Engineer: The target is a Fido domain-containing protein from the TACK group: MPEIIYPSVDELIETNRRVLREISVKRADRHRVLSRPKLEAATQKMRAEEGDLYDKAAVLLTELVRGHAFASGVRRTAYVATVSFLRTNDEHPSVAHDPRILTGIREGFYTVEETKDWLRGNAVRQFTRT

The starting nanobody, numbered sequentially like the target, is: QVQLQESGGGLVQPGGSLRLSCIASGRISSIFLIGWFRQVPGKERTFVSGIDSILGITYYVNSVKGRFTISRDRAKNTVYLQMNSLKPEDTAVYYCAAFDDDEEDWYWGQGTQVTVSS

Predicted complex (target, then binder):
Amino acid sequence: MPEIIYPSVDELIETNRRVLREISVKRADRHRVLSRPKLEAATQKMRAEEGDLYDKAAVLLTELVRGHAFASGVRRTAYVATVSFLRTNDEHPSVAHDPRILTGIREGFYTVEETKDWLRGNAVRQFTRT
Amino acid sequence: QVQLQESGGGLVQPGGSLRLSCIASGRISSIFLIGWFRQVPGKERTFVSGIDSILGITYYVNSVKGRFTISRDRAKNTVYLQMNSLKPEDTAVYYCAAFDDDEEDWYWGQGTQVTVSS
């Protein structure tokens, strides 16, 4: 049985650096780790999750969008880290039809099952702020 | 802050092809996803295809898989939608759309009409 390959805290930090470097043309935002302990807690919670790869991915995604461990690029870092985790473990998620879903996850609009459905490429209800 | 300019729409016969282009300008560094939606009169805009800015992963609604191909020229800040094997049900106004991660909202182009009719 192949072991699950988890991201390290340092890999999460490098992901944030790459996100900001790859797409920023003007450097008003900087790579800055606000809380390494929040990243450590996120990876520990992810490892402790007893469910399948998508349960673990949903934990990681949720902890990264809510934890605010980085000064900027939080949602994009959470997306890249989560998709990278799944792909490293031989899954090919089909996400990101509507990036506002990441904001809905941060705000607690979606259940864990809805978050997993989105990661699998299934339709989920539209996020609204009303 | 982001301007999107579409081109390439037109009238074609069923089975025909069109290539849509979308040139992005302005503050594009915060764009997370860019792609295409389409709208039939009286209906809401619906997702067709997209490409994310970081991983380059392409996305398609099921009804266009295998017929449409999205691609990006980073040097020209241009996104293309190659539409092959067009069907009458593909008739719609096609909008280029870009999601700005900083503003958490979409920017839209003006729309380009695609009509598939015998």

Analyst: Every structure and binding outcome here is a computer prediction, not a measurement.

Engineer: The first step is D52N, in CDR2. What happens?

Analyst: Predicted affinity falls sharply. The binder's D52 hydrogen bonds to Y79, on a target helix. Asparagine is nearly the same size but neutral, and generally a weaker acceptor, so the carboxylate may matter here. The variant has no reliable pose to confirm that.

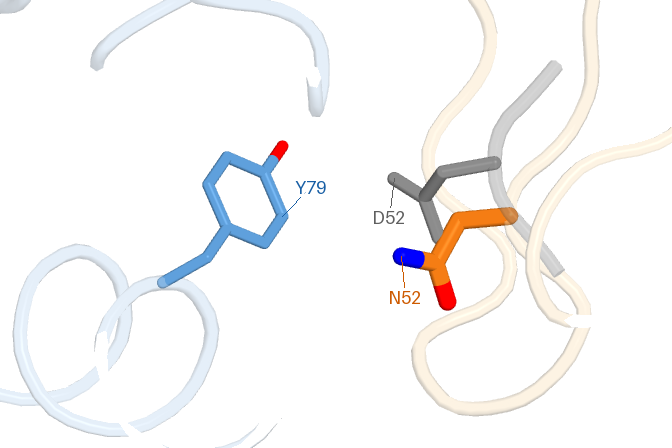
D52N beside target Y79, with the old side chain in gray, the new one in orange and target residues in blue. The close-ups each come from a single predicted structure, whose polar contacts are dashed; the text follows the consensus of the predictions, so the two can differ.

Engineer: What about L55A, in the same loop?

Analyst: It is predicted to weaken binding. The binder's L55 rests against the target's V80 and V83, a hydrophobic patch on a helix. Alanine is probably too short to cover it, though the variant's placement is uncertain.

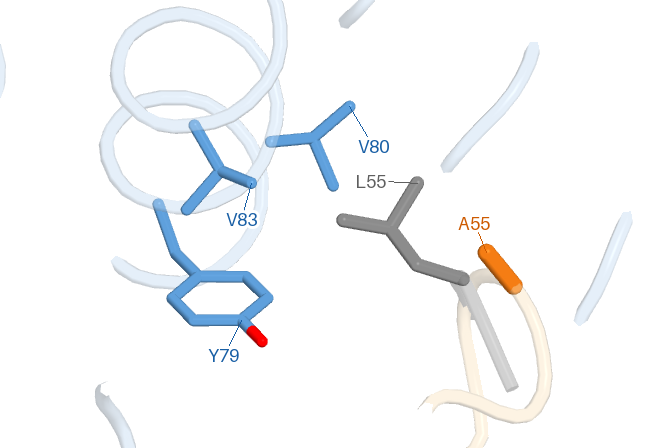
L55A laid onto the earlier design's pose, with target Y79, V80 and V83.

Engineer: And F32W+F99Y, in CDR1 and CDR3?

Analyst: Computed binding goes down. The binder's F32 nestles among target R76, Y79, P99 and L102, while its F99 lies against target P99 and R100. Both rings grow, and crowding is plausible, but without a dependable pose or separate mutations I can't blame either. The starting design is still the incumbent.

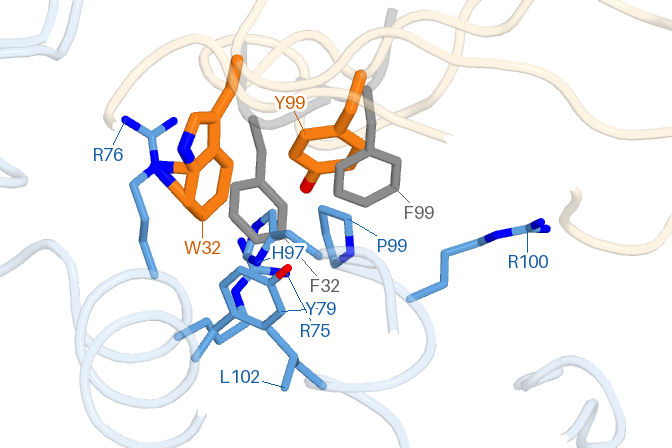
F32W+F99Y among target R75, R76, Y79, H97, P99, R100 and L102.

Engineer: How does L33I do, in CDR1?

Analyst: Predicted affinity rises, making this the new incumbent. Leucine touches the target's H97, and isoleucine adds its P99. Branching closer to the backbone may suit this spot, where a target loop meets a helix. Elsewhere, binder D101 gains packing against target R75, and binder E104 loses a hydrogen bond to target T103.

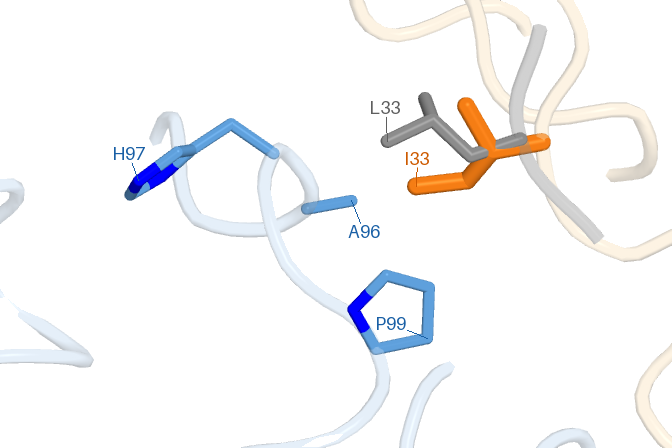
L33I with target A96, H97 and P99.

Engineer: Next is I28Q+F99W, in CDR1 and CDR3.

Analyst: The pair is predicted to strengthen binding, and both are carried forward. The binder's I28 only grazes target R21, and glutamine finds no lasting partner, so the swap may simply put a polar group in solvent. Tryptophan keeps phenylalanine's contacts with target P99 and R100, offering them a broader ring. Binder W106 now meets target P99 and binder E104 regains target T103, although the I33 contact with target H97 and the D101 packing on target R75 lapse. This step can't apportion the credit.

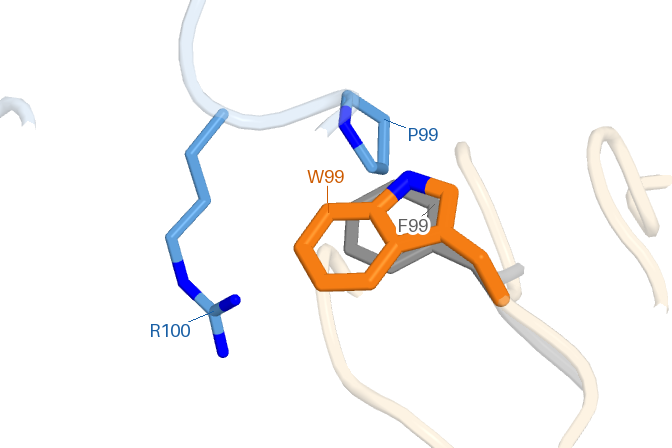
F99W with target P99 and R100.

Engineer: What does F32L+D52L do?

Analyst: Computed binding goes down steeply. Binder L32 still reaches target R76 and Y79, but not P99 or L102. Binder L52 touches target Y79 but cannot hydrogen bond to it. Neighboring CDR2 contacts go too, including the backbone hydrogen bond from binder T58 to target S94. Either a less well filled pocket or the missing carboxylate could be responsible.

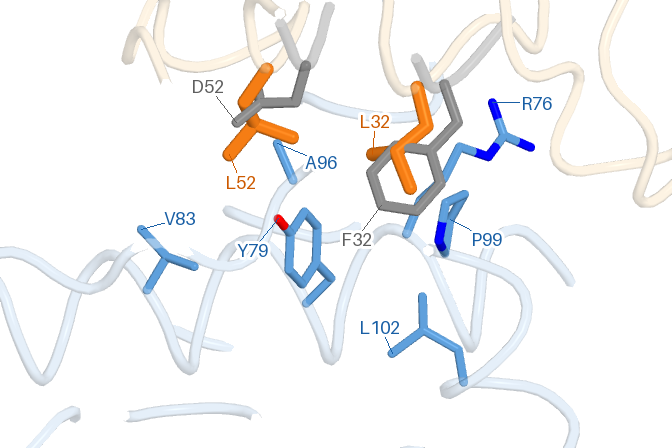
F32L+D52L among target R76, Y79, V83, A96, P99 and L102.

Engineer: And Y59G, in CDR2?

Analyst: Predicted affinity is essentially unchanged, so the incumbent stays. The binder's Y59 leans on target A96 and H97, whereas glycine only skims the loop from S94 to H97. Hydrogen bonds from binder S29 to target R76 and binder E104 to target T103 also disappear. The contacts don't explain why this costs so little, but the ring seems dispensable in this design.

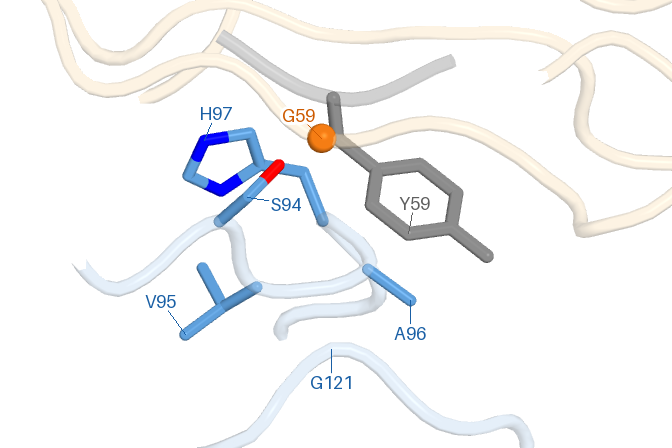
Y59G with target S94, V95, A96, H97 and G121.

Engineer: What comes of Q28T+I33L, both in CDR1?

Analyst: It is predicted to weaken binding greatly. Binder T28 just brushes target I23. At binder position 33, isoleucine's contacts with target A96 and P99 give way to leucine's with H97. Binder Y59 gains a hydrogen bond to target Y79, but binder S29, I54 and I57 each lose some packing. The result fits the earlier preference for isoleucine, though threonine may share the blame.

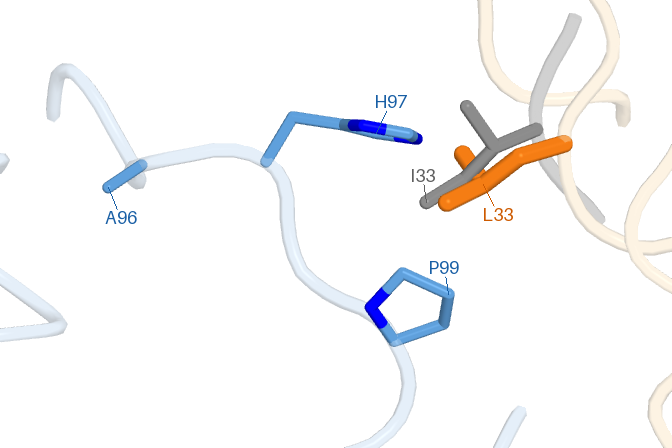
I33L with target A96, H97 and P99.

Engineer: How about T58P, in CDR2?

Analyst: Computed binding goes up, and proline joins the incumbent. Binder position 58 makes a backbone hydrogen bond to target S94 both before and after. Binder I54 gains target R18 and binder Y59 gains target S94, while binder S29 and I57 let go of target I23 and V83. Proline restricts the backbone, so it may hold CDR2 in a shape that suits the target.

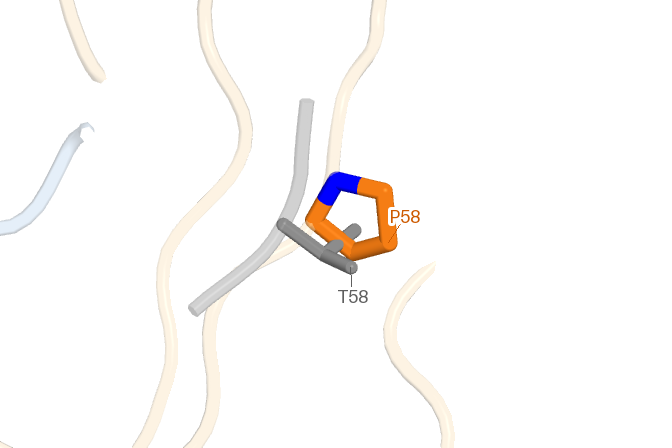
T58P, with no target residue close enough to be drawn.

Engineer: And P58E at that same position?

Analyst: Predicted affinity falls a long way. The backbone hydrogen bond to target S94 is lost, as is binder Y59's contact with that serine. Binder R74 picks up a salt bridge to target E22, but binder R27 comes near the like-charged target R27. Glutamate has neither proline's ring nor threonine's branch beside the backbone, so it may support the local shape less well.

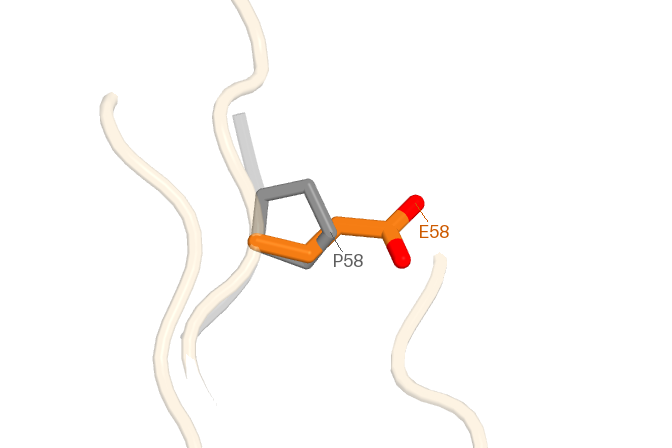
P58E, with no target residue near enough to show.

Engineer: Next, Y59E+D102K, in CDR2 and CDR3.

Analyst: Computed binding goes down markedly. Binder E59 stays against target V95, A96 and H97 but leaves S94. Binder D102 has a salt bridge to target R76, which lysine trades for one to target D29. The hydrogen bonds from binder P58 to target S94 and binder E104 to target T103 also go. Lysine may be unwelcome near the target's arginines, or glutamate against that loop; the pair doesn't separate them.

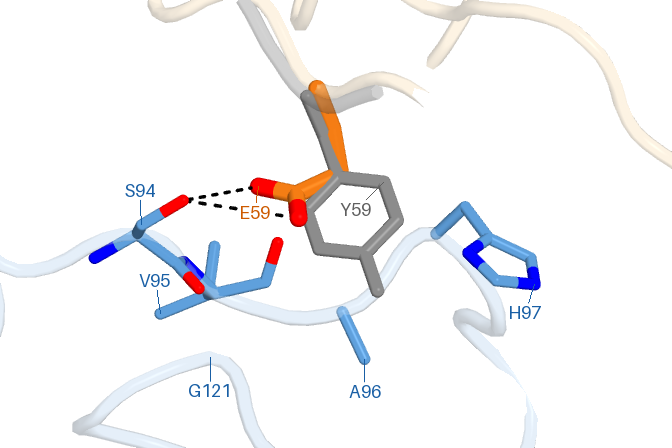
Y59E with target S94, V95, A96, H97 and G121.

Engineer: What does F32Y do by itself?

Analyst: It is predicted to weaken binding substantially. Tyrosine touches the same target residues, R76, Y79, P99 and L102. Binder S29 regains target I23 and binder I54 loses target R18, which hardly explains such a drop. My inference is that the site fits phenylalanine closely and has no good place for a hydroxyl.

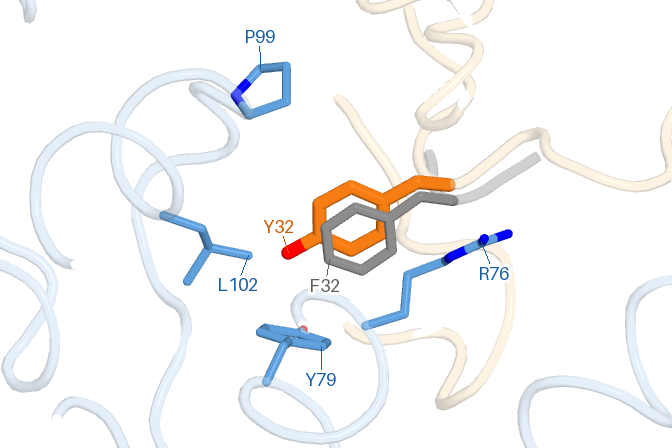
F32Y among target R76, Y79, P99 and L102.

Engineer: And D52S?

Analyst: Predicted affinity falls heavily. Serine still touches target Y79, but the hydrogen bond is gone, and binder I54 and P58 lose their links to target R18 and S94. Binder D101 adds packing against target R75, to little apparent benefit. Taken with the asparagine result, this suggests that polarity is not enough: the site seems to need aspartate's reach and charge.

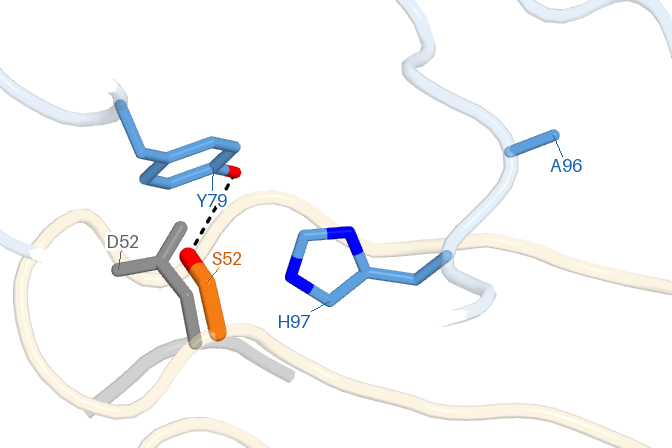
D52S with target Y79, A96 and H97.

Engineer: What about D101E, in CDR3?

Analyst: Computed binding goes down. The binder's D101 forms salt bridges with both R75 and R76 on a target helix. Glutamate keeps the salt bridge and backbone hydrogen bond to R75, but merely lies against R76. Binder I54, Y59 and E104 each lose a contact as well. The charge is the same, so the extra methylene probably carries it out of position for pairing with both arginines.

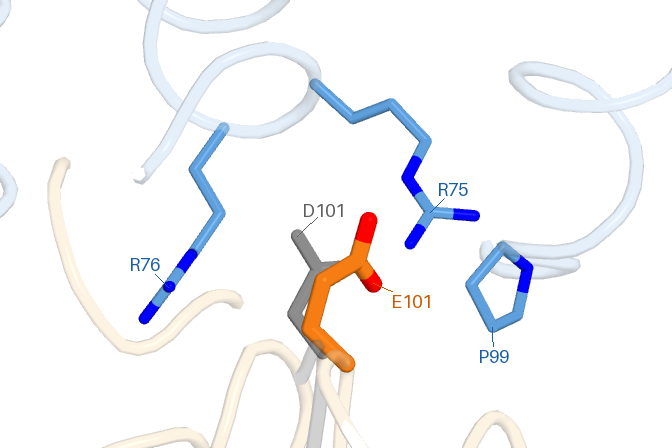
D101E with target R75, R76 and P99.

Engineer: How does W99F fare?

Analyst: Predicted affinity holds about level, and the incumbent keeps tryptophan. Either ring lies against target P99 and R100. With phenylalanine, binder W106 loses target P99 while binder D101 gains packing against target R75. So the larger ring offers no clear advantage here. That hints that I28Q contributed to the earlier gain, although P58 has arrived since.

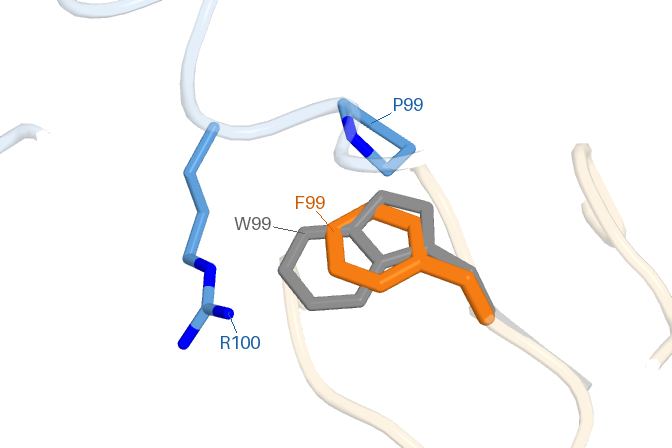
W99F with target P99 and R100.

Engineer: And S29R+Y59I, in CDR1 and CDR2?

Analyst: Together they are predicted to weaken binding. Binder position 29 keeps its backbone hydrogen bond to target R76, and arginine adds no new partner, only positive charge near an already basic surface. Binder I59 retains target V95, A96 and H97 but not S94, and binder P58 and I54 lose target S94 and R18. Either mutation could account for it.

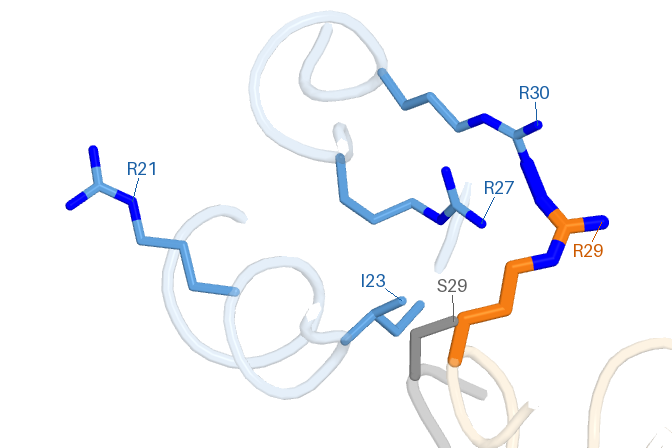
S29R with target R21, I23, R27 and R30.

Engineer: What happens with L55G+Y59H, both in CDR2?

Analyst: Computed binding goes down drastically, and no trustworthy pose emerges. Glycine removes the binder side chain covering target V80 and V83, and histidine puts a smaller, more polar ring where tyrosine meets the target's S94 to H97 loop. Given the L55A result, I suspect the missing leucine, but histidine is never tried alone.

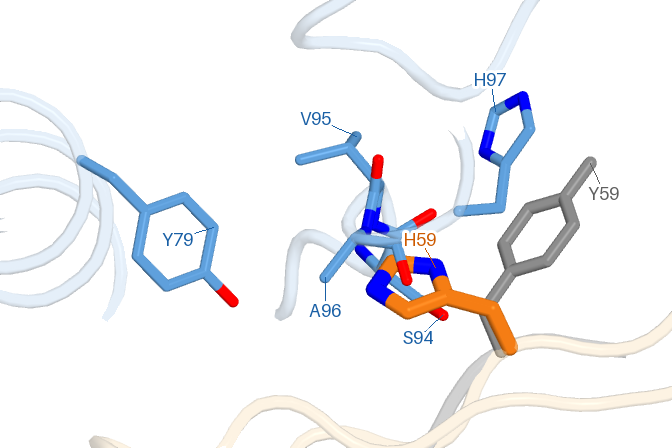
Y59H laid onto the earlier design's pose, with target Y79, S94, V95, A96 and H97.

Engineer: Which design comes out best overall?

Analyst: The one carrying I28Q+L33I+T58P+F99W. Its predicted binding is far stronger than the starting design's, and its interface is modelled with confidence.

Its sequence is: QVQLQESGGGLVQPGGSLRLSCIASGRQSSIFIIGWFRQVPGKERTFVSGIDSILGIPYYVNSVKGRFTISRDRAKNTVYLQMNSLKPEDTAVYYCAAWDDDEEDWYWGQGTQVTVSS

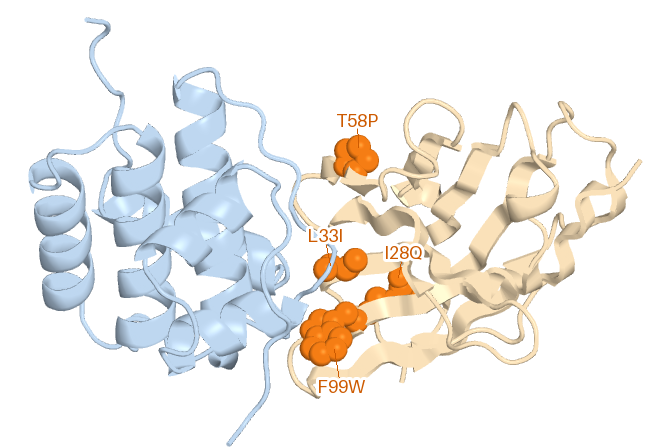
The whole final complex, with the target in pale blue, the binder in pale orange and the side chains that differ from the start as orange spheres.

Engineer: So what does this target want from a binder?

Analyst: The predictions favor closely fitted hydrophobic side chains, with short acidic ones at specific spots. On the binder, that means phenylalanine at 32 among target R76, Y79, P99 and L102, isoleucine at 33 against target A96, H97 and P99, and leucine at 55 over target V80 and V83. Aspartate is favored at 52, for target Y79, and at 101, for target R75 and R76. Binder D102 and E104 extend the pairing with target arginines, and binder I54 lies across target R18, V19, R76 and V80, though none of those is tested alone.

Proline is preferred at binder position 58, where the backbone meets target S94. Position 99 takes phenylalanine or tryptophan against target P99 and R100, and 28 can be glutamine, with no steady contact. Position 59 tolerates glycine, while its other replacements come only in pairs predicted to bind less well.

The predictions argue against adding a hydroxyl at binder position 32, replacing the aspartate at 52, shortening 55, putting glutamate at 58 or lengthening the acid at 101. More tentatively, since it is only tried in pairs, they discourage extra positive charge facing this arginine-rich surface.